# Side-chain changes in a minibinder against a fungal MalT-like TPR protein

The target is a MalT-like TPR region domain-containing protein from the leotiomyceta fungi, and the sequence shown may be a single domain of it. Its binding site is a largely helical surface on which nonpolar side chains lie beside polar and charged ones.

Target sequence: MCQRALLGYEKACGPNHTSTLNVVDTFGLLYKFQGNLDEAEKMYQRALQGYEKALGLENVARYRPALVTIENLGDLFAAQERLGEAKEMYSRACTCFQALLGPSSDICQRLERRLASLDAT

Starting minibinder, 91 residues: SSKFVILMPAAIVAALIKHLKNHRPPDAHEDAIAVLEKLISNMEMEESPSVKKVVKLMEDLVKKLKKDPKMSIDKIIKELKKLVKKIKKQA

Predicted complex (target, then binder):
């Protein structure tokens, strides 16, 4: 049922359109909450790679949904004890959100807490 | 058709409920708002009256959550369960 929603977006917009990639990221959230971490990673990686293809790396750094996907990958890597990879994702998202929203934003403060948590382990 | 558009957010919110019940994360309030706002953004371009009603239901809950930033996780879960039931009635 949910797979038909994704196929509909792929047909209407194409597999790398930002609307399609937003749905792909939402499937990542679903799989994560279901405990299917491997499938969640596949969805988040597809979404991120798609944003990069559609926008280019410079514009991904300024596109909030793509930065959220990067944070989601960080969370997923942390849950799998892949701490170096989690730190890389959180650092990337934090740098971009600082430039976009300012360092005192709620998102930046959250990412700083998550980075500090990784350093304590 | 419009059934899969409506049932996807219900499935995501149901999975969120299970996560909140099992793990009771300290940032449950922020997580709930973030998930609901993501789903609203995915759906707000849809013209279907059923989809528009689902968007409104989620918007109403986001407003309620923002007005009560100290809402307990048990109350958050209760509100999300009500939302799932209302969304499923639109399918």
């Amino acid at each position: 049922m949910c797979q038909r929603a994704l196929l509909g977006y792929e047909k209407a917009c194409g597999p790398n359109h930002t609307s399609t990639l937003n749905v792909v990221d939402t499937f990542g959230l679903l799989y994560k909450f279901q405990g299917n971490l491997d499938e969640a990673e596949k969805m988040y990686q597809r979404a991120l790679q798609g944003y990069e293809k559609a926008l280019g790396l410079e514009n991904v750094a300024r596109y909030r949904p793509a930065l959220v996907t990067i944070e989601n990958l960080g969370d997923l890597f942390a849950a799998q004890e892949r701490l170096g990879e989690a730190k890389e994702m959180y650092s990337r998202a934090c740098t971009c959100f600082q430039a976009l929203l300012g360092p005192s934003s709620d998102i930046c403060q959250r990412l700083e807490r998550r980075l500090a948590s990784l350093d304590a382990t | 058709s419009s059934k899969f558009v409506i049932l996807m957010p219900a499935a995501i919110v149901a999975a969120l409920i299970k996560h909140l019940k099992n793990h009771r994360p300290p940032d449950a309030h922020e997580d709930a708002i973030a998930v609901l706002e993501k789903l609203i953004s995915n759906m707000e371009m849809e013209e279907s009256p059923s989809v528009k009603k689902v968007v409104k239901l989620m918007e109403d809950l986001v407003k309620k959550l923002k007005k009560d930033p100290k809402m307990s996780i048990d109350k958050i879960i209760k509100e999300l369960k009500k939302l799932v039931k209302k969304i499923k009635k639109q399918a």

In the starting complex, binder helix 1 lays Phe4, Met8, Ile12, Leu16 and His19 along a strip formed by target Met1, Cys2, Ala5, Thr26, Leu30 and Phe33. Helix 2 and its flanking loops add mostly polar contacts. The designs below form a ranked series of variants, each made from and compared with the best so far, the incumbent. All complexes are computed models, and all binding outcomes are predictions drawn from them rather than measurements.

## Ser41Ile

The Ser41Ile design is expected to be a much stronger binder than the start. Serine, on helix 2, only grazes target Asn22, whereas isoleucine rests against target Arg64, Pro65 and Val68. Binder Phe4 also gains target Val23 and Phe27, and binder Met8 gains Phe27. The branched hydrocarbon probably covers nonpolar surface that serine cannot, and the distant gains suggest that the whole binder settles differently. This design becomes the incumbent.

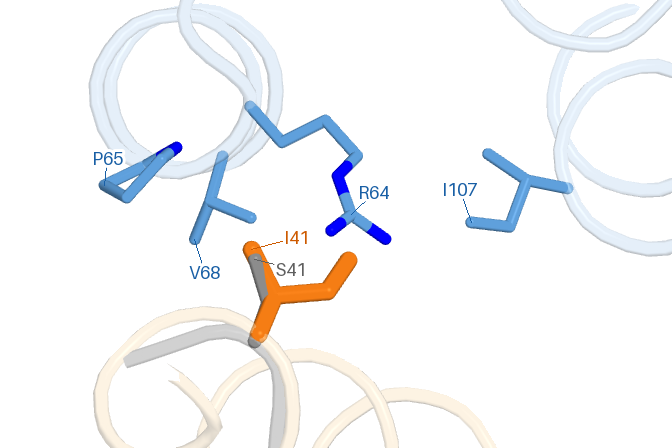
Ser41Ile near target Arg64, Pro65, Val68 and Ile107, with the old binder laid onto the new pose, the old side chain gray, the new one orange and target residues blue. Here and below, any dashes link polar atoms that lie close in one sampled model; the text follows the consensus of the predictions, so the two can differ.

## Lys38Tyr + Glu44Tyr

Lys38Tyr + Glu44Tyr is expected to reduce affinity sharply. In the incumbent, Lys38 on helix 2 lies against target Val68 and Glu71, hydrogen-bonds to Asn72 and forms a salt bridge with Asp75. Tyrosine keeps Val68 but turns toward target Leu29 and hydrogen-bonds to Asp25 and Thr26. In the following loop, Tyr44 finds nothing to replace the glutamate's salt bridge with target Arg64. Losing both charge pairs is a plausible cause, although the two changes are not separated. Neither is kept.

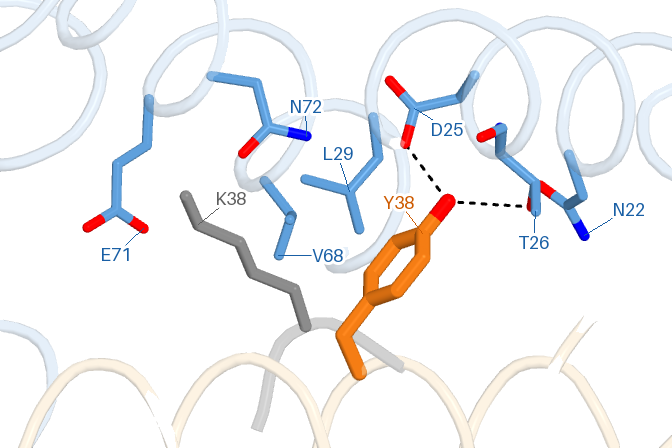
Lys38Tyr among target Asp25, Thr26, Leu29, Val68, Glu71 and Asn72.

## Glu30Tyr + Ala34Asp

With Glu30Tyr + Ala34Asp, both on helix 2, predicted binding is reduced. Glu30 touches target Arg110 and pairs with Arg113, while tyrosine merely brushes Arg113. Asp34 replaces alanine's contact with target Arg110 by salt bridges to Arg110 and Arg114, but also approaches target Glu71 and Asp75. Repulsion from these acids, the lost pairing at position 30, or both may outweigh the new bridges. The incumbent stands.

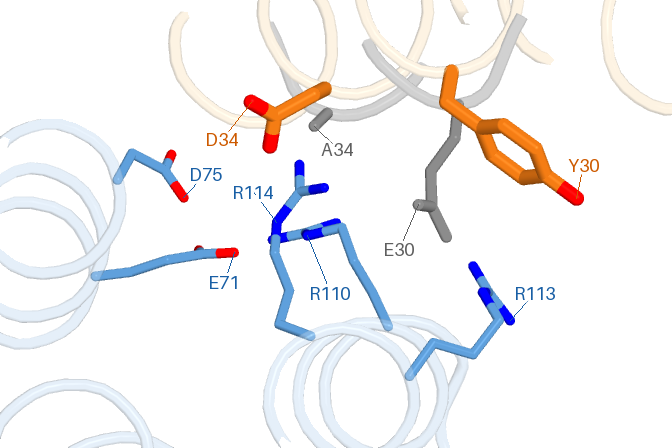
Glu30Tyr + Ala34Asp with target Glu71, Asp75, Arg110, Arg113 and Arg114.

## Ala15Val

The single change Ala15Val is predicted to be deleterious. Alanine, on helix 1, lies just within reach of target Leu30 and Phe33, and valine presses on both. Added nonpolar contact does not itself explain a loss. The β-branched valine may crowd a close approach between the chains, and it generally favors helices less than alanine, which is retained.

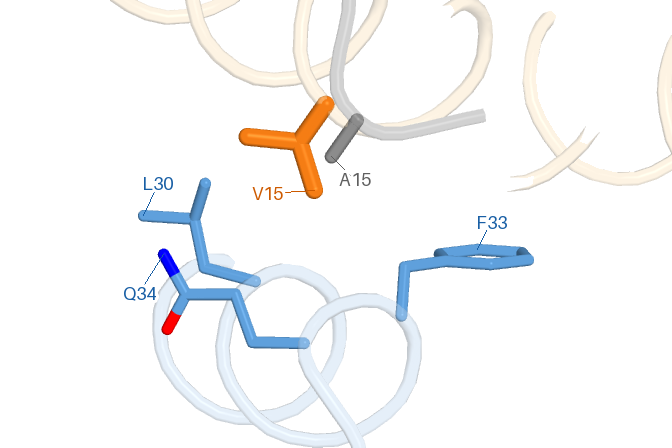
Ala15Val beside target Leu30, Phe33 and Gln34.

## Glu30Leu + Ile41Met

The design carrying Glu30Leu + Ile41Met is expected to be a weaker binder. Leu30 lies along target Arg110, Arg113 and Arg114 but cannot reproduce the glutamate's salt bridge with Arg113. Met41 keeps target Arg64 and Val68 and loses Pro65. Either the missing charge or the poorer fit of a flexible, unbranched chain could be responsible, and both changes are dropped.

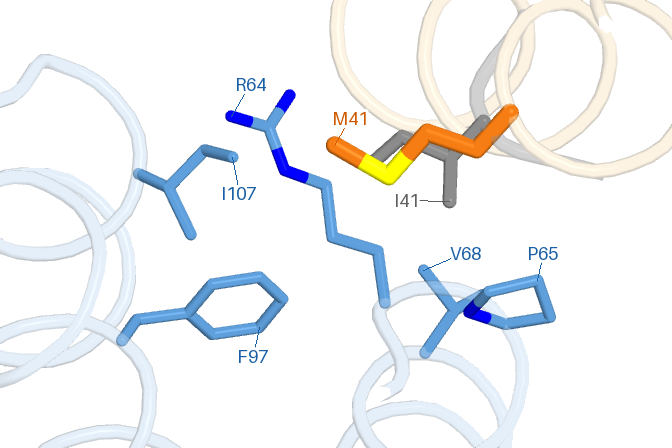
Ile41Met with target Arg64, Pro65, Val68, Phe97 and Ile107.

## Val35Thr + Met43Phe

With Val35Thr + Met43Phe, the modelled interface improves. Both positions lie on helix 2. Threonine, similar in shape to valine, preserves the contact with target Phe33. Met43 has no stable partner, whereas phenylalanine reaches target Thr26. Helix 1 also adjusts: Phe4 exchanges target Val23 and Phe27 for Met1 and Arg4, and Met8 gains target Cys2. The new ring may extend the buried surface, but neither change can be credited alone. Both pass into the new incumbent.

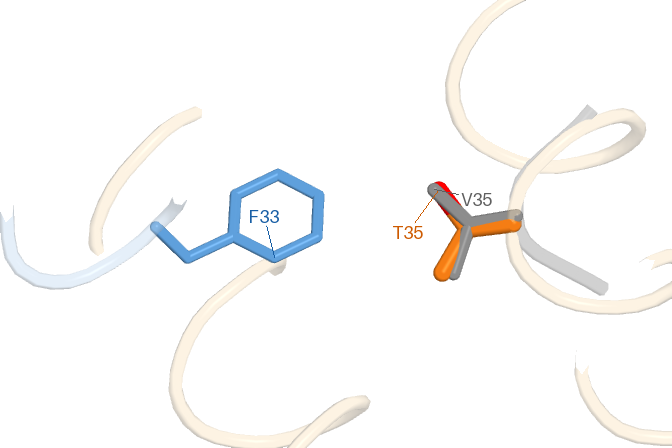
Val35Thr next to target Phe33.

## Leu16Val + Ile41Met

Leu16Val + Ile41Met is expected to reduce affinity. Val16, on helix 1, still meets target Phe33, but binder Ile12 and Ala15 lose touch with that ring. Met41 reaches target Phe97 and Ile107 while again giving up Pro65. Both methionine designs thus fare worse, which suggests that isoleucine's compact fit matters more than reach, although each carries a second change. The incumbent is retained.

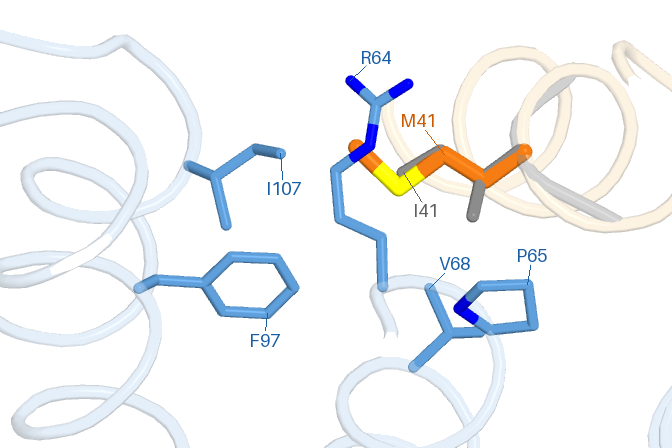
Ile41Met among target Arg64, Pro65, Val68, Phe97 and Ile107.

## Ile12Val + Asp31Glu

Ile12Val + Asp31Glu is predicted to be beneficial. On helix 1, the smaller Val12 releases target Thr26 and keeps Leu29, Leu30 and Phe33. On helix 2, Asp31 only skims target Arg114, whereas the longer glutamate lies against target Phe33. Binder Ala11 gains target Leu30, while binder Phe4 and Ala15 lose Met1 and Phe33, respectively. Trimming one side chain and lengthening the other may seat the helices better around Leu30 and Phe33, though their separate contributions are unknown. Both changes are carried forward.

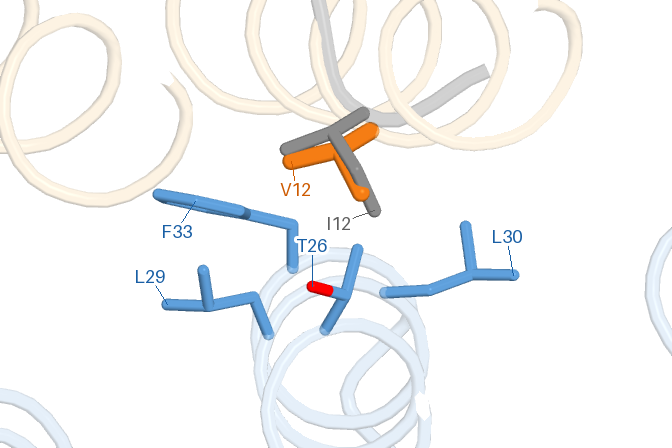
Ile12Val facing target Thr26, Leu29, Leu30 and Phe33.

## Leu16Val + Glu44Asp

After Leu16Val + Glu44Asp, predicted binding is essentially unchanged. Val16 maintains contact with target Phe33, although binder Val12 loses it, and Asp44 preserves the salt bridge with target Arg64. Each shorter residue apparently does the work of the longer one. The tolerance of Val16 here also points toward Met41 as the liability in Leu16Val + Ile41Met. The incumbent stays.

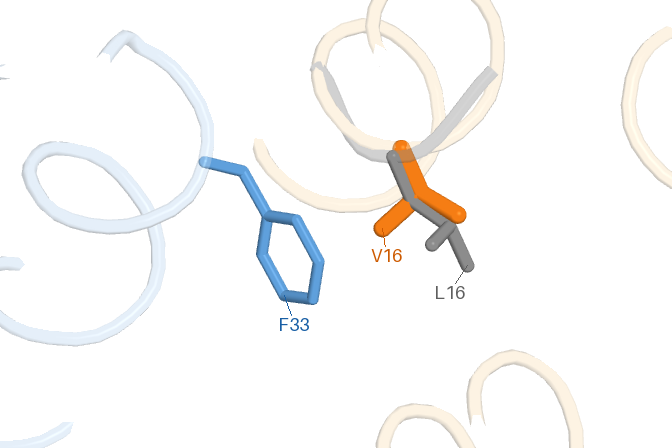
Leu16Val beside target Phe33.

## Glu37Val

Glu37Val is predicted to be neutral. The helix 2 glutamate forms a salt bridge with target Arg110 but sits near the like charge of Asp106. Valine gives up both the attraction and the repulsion and touches target Ile107 instead. These effects seem to balance, and the change is not adopted.

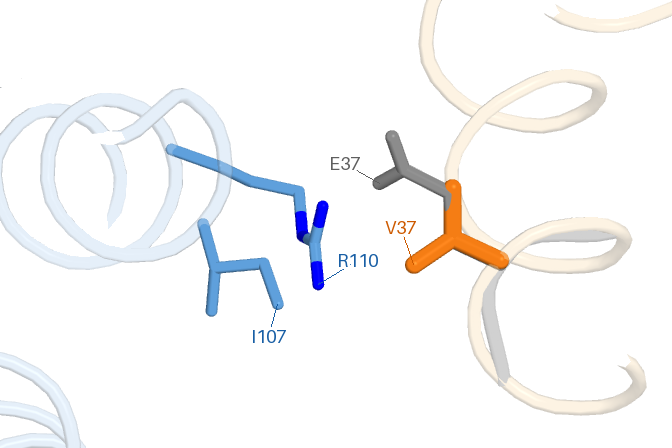
Glu37Val near target Ile107 and Arg110.

## Glu31Gln + Glu37Gln

Glu31Gln + Glu37Gln is expected to leave affinity about where it is. Gln31 makes a fainter contact with target Phe33 than glutamate does. Gln37 replaces the mixed charge interactions with hydrogen bonds to target Asp106 and Arg110, as an amide can both donate and accept. Neither negative charge appears essential, but the incumbent is not displaced.

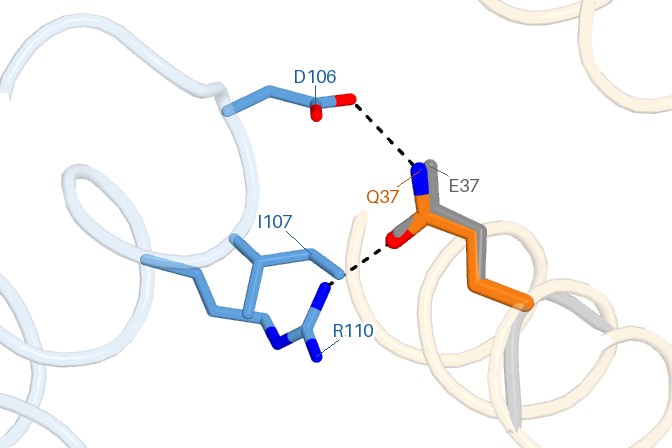
Glu37Gln with target Asp106, Ile107 and Arg110.

## Glu37Ile + Lys66Gly

With Glu37Ile + Lys66Gly, the modelled interface neither improves nor deteriorates appreciably. Like valine, Ile37 trades its charged neighbors for target Ile107. Gly66, on helix 3, removes the lysine's salt bridge with target Asp106. That bridge may be worth little, as is common for exposed ion pairs, unless the isoleucine compensates for it. Neither change is kept.

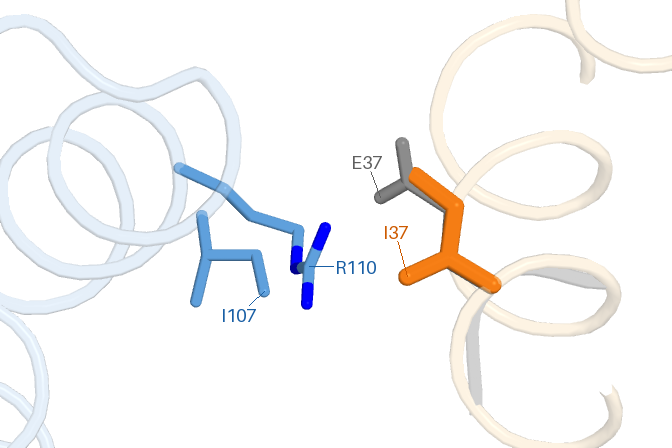
Glu37Ile alongside target Ile107 and Arg110.

## Leu16Phe

The Leu16Phe design is expected to bind about as well as the incumbent. Phenylalanine meets target Phe33 as leucine does, while binder Glu31 loses its contact with that residue. Pairing two aromatic rings apparently brings no net advantage here, so leucine remains.

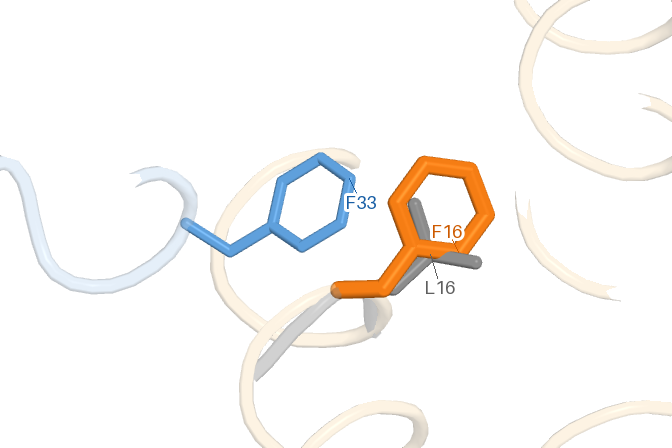
Leu16Phe next to target Phe33.

## Ala11Arg + Val12Phe

Ala11Arg + Val12Phe is predicted to be strongly deleterious. Arg11 leaves the alanine's partner, target Leu30, for Cys2. Phe12 keeps target Leu30 but exchanges Leu29 and Phe33 for Thr26 and Phe27, the very residues that binder Met8 now loses. The salt bridge between binder Glu30 and target Arg114 also disappears. Two bulky residues on this closely fitted face of helix 1 probably displace their neighbors, though either could dominate. The design is set aside.

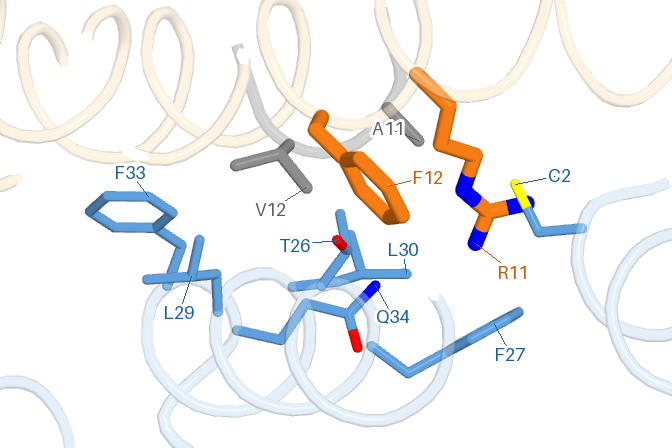
Ala11Arg + Val12Phe among target Cys2, Thr26, Phe27, Leu29, Leu30 and Phe33.

## Phe4Leu + Lys18Ser

For Phe4Leu + Lys18Ser, predicted binding is about the same. Leucine, near the start of helix 1, covers target Arg4 and Ala5 as phenylalanine does, which suggests that the ring is dispensable. Binder position 18 makes no lasting contact with the target as either lysine or serine. The incumbent stands.

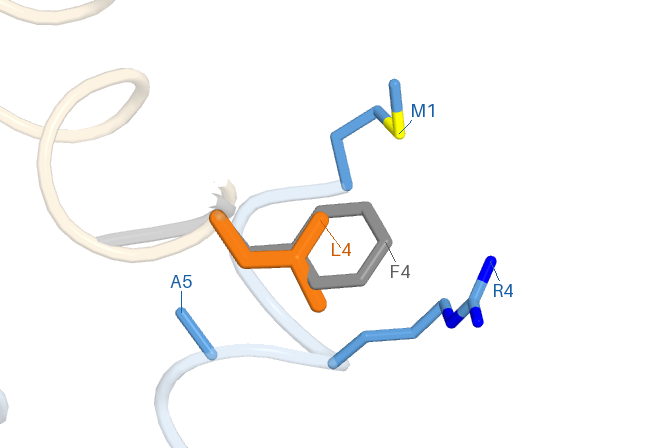
Phe4Leu near target Met1, Arg4 and Ala5.

## Phe4Val + Glu44Leu

Phe4Val + Glu44Leu is predicted to be neutral. The still smaller valine continues to reach target Arg4 and Ala5. Leu44 forfeits the salt bridge with target Arg64 and scarcely reaches that residue. The bridge therefore seems expendable, making Lys38Tyr the likelier source of the large loss in Lys38Tyr + Glu44Tyr. Neither change is carried forward.

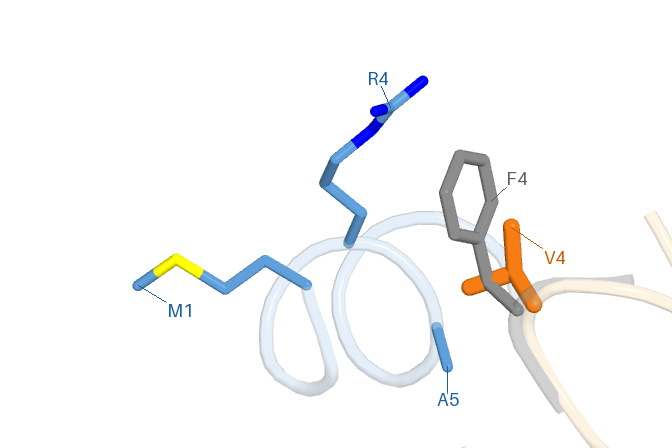
Phe4Val with target Met1, Arg4 and Ala5.

## Phe4Ile

Phe4Ile alone is expected to have little effect on affinity. Isoleucine retains target Ala5 and lets go of Arg4, so the contact with that arginine probably contributes little. The incumbent keeps its phenylalanine.

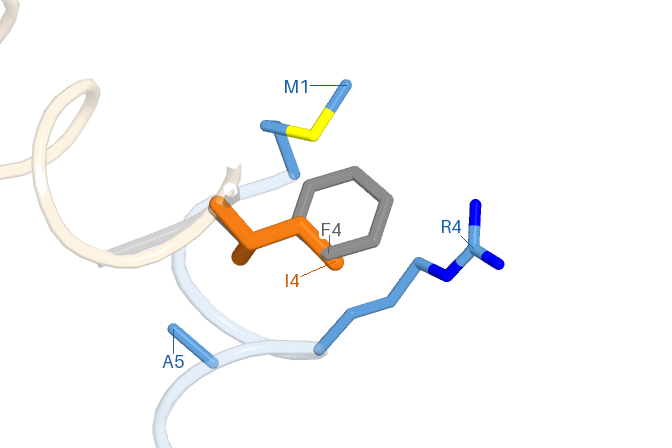
Phe4Ile beside target Met1, Arg4 and Ala5.

## Phe4Tyr + Leu16Met

Phe4Tyr + Leu16Met leaves predicted binding essentially unchanged. Tyrosine keeps target Ala5 and touches Met1 in place of Arg4, while methionine takes over leucine's contact with target Phe33. Both positions seem to accept largely nonpolar side chains of varied shape. Neither change is adopted.

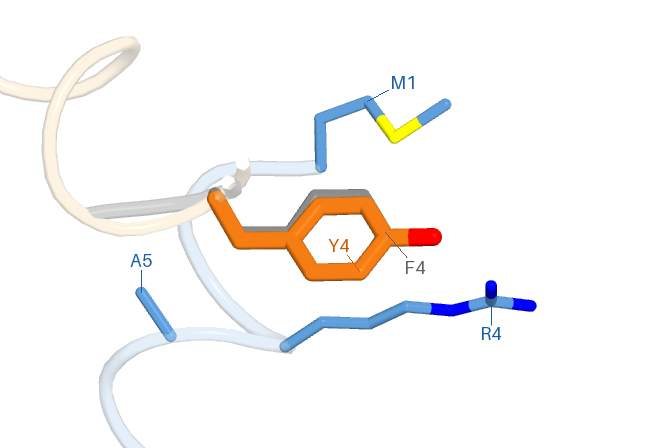
Phe4Tyr alongside target Met1, Arg4 and Ala5.

## What the target wants from a binder

The best design overall is Ile12Val + Asp31Glu + Val35Thr + Ser41Ile + Met43Phe. Its interface is modelled with confidence, and it is expected to be a much stronger binder than the start.

Final sequence: SSKFVILMPAAVVAALIKHLKNHRPPDAHEEAIATLEKLIINFEMEESPSVKKVVKLMEDLVKKLKKDPKMSIDKIIKELKKLVKKIKKQA

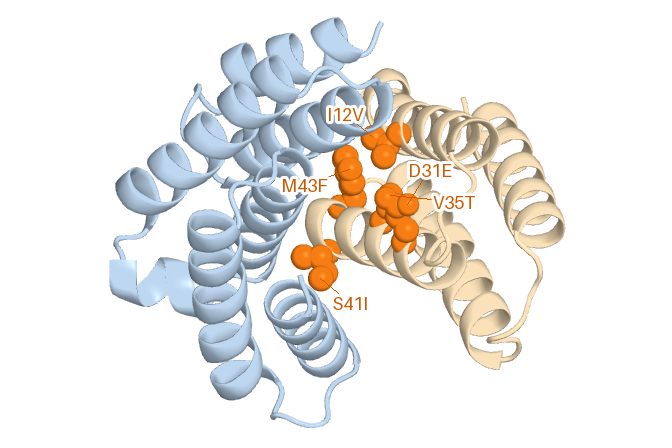
The whole final complex, with the target pale blue, the binder pale orange and the side chains that differ from the start as orange spheres.

The predictions favor an interface carried by two helices. On helix 2, the clearest preference is for a branched nonpolar residue, isoleucine, at position 41, set against target Arg64, Pro65 and Val68. Lysine appears to suit position 38, where it engages target Asn72 and Asp75, and an acid at position 30 complements target Arg113 and Arg114. Binder Phe43 with Thr35, and Glu31 with Val12, are favored as pairs.

On helix 1, the models favor small nonpolar residues at positions 11, 12 and 15, close to target Leu30 and Phe33, with binder Met8 reaching target Val23, Thr26 and Phe27. Binder positions 4 and 16 accept a range of hydrophobic side chains, and positions 37, 44 and 66 can lose their salt bridges at little predicted cost.

The predictions argue against added bulk at positions 11 and 12 together, valine at 15, and serine or probably methionine at 41. Paired changes also count against tyrosine at 38, an uncharged residue at 30, and an acid at 34 near target Glu71 and Asp75. Extra contact alone does not reliably improve predicted binding to this target; it seems to help when the new side chain fits the available space without disturbing its neighbors.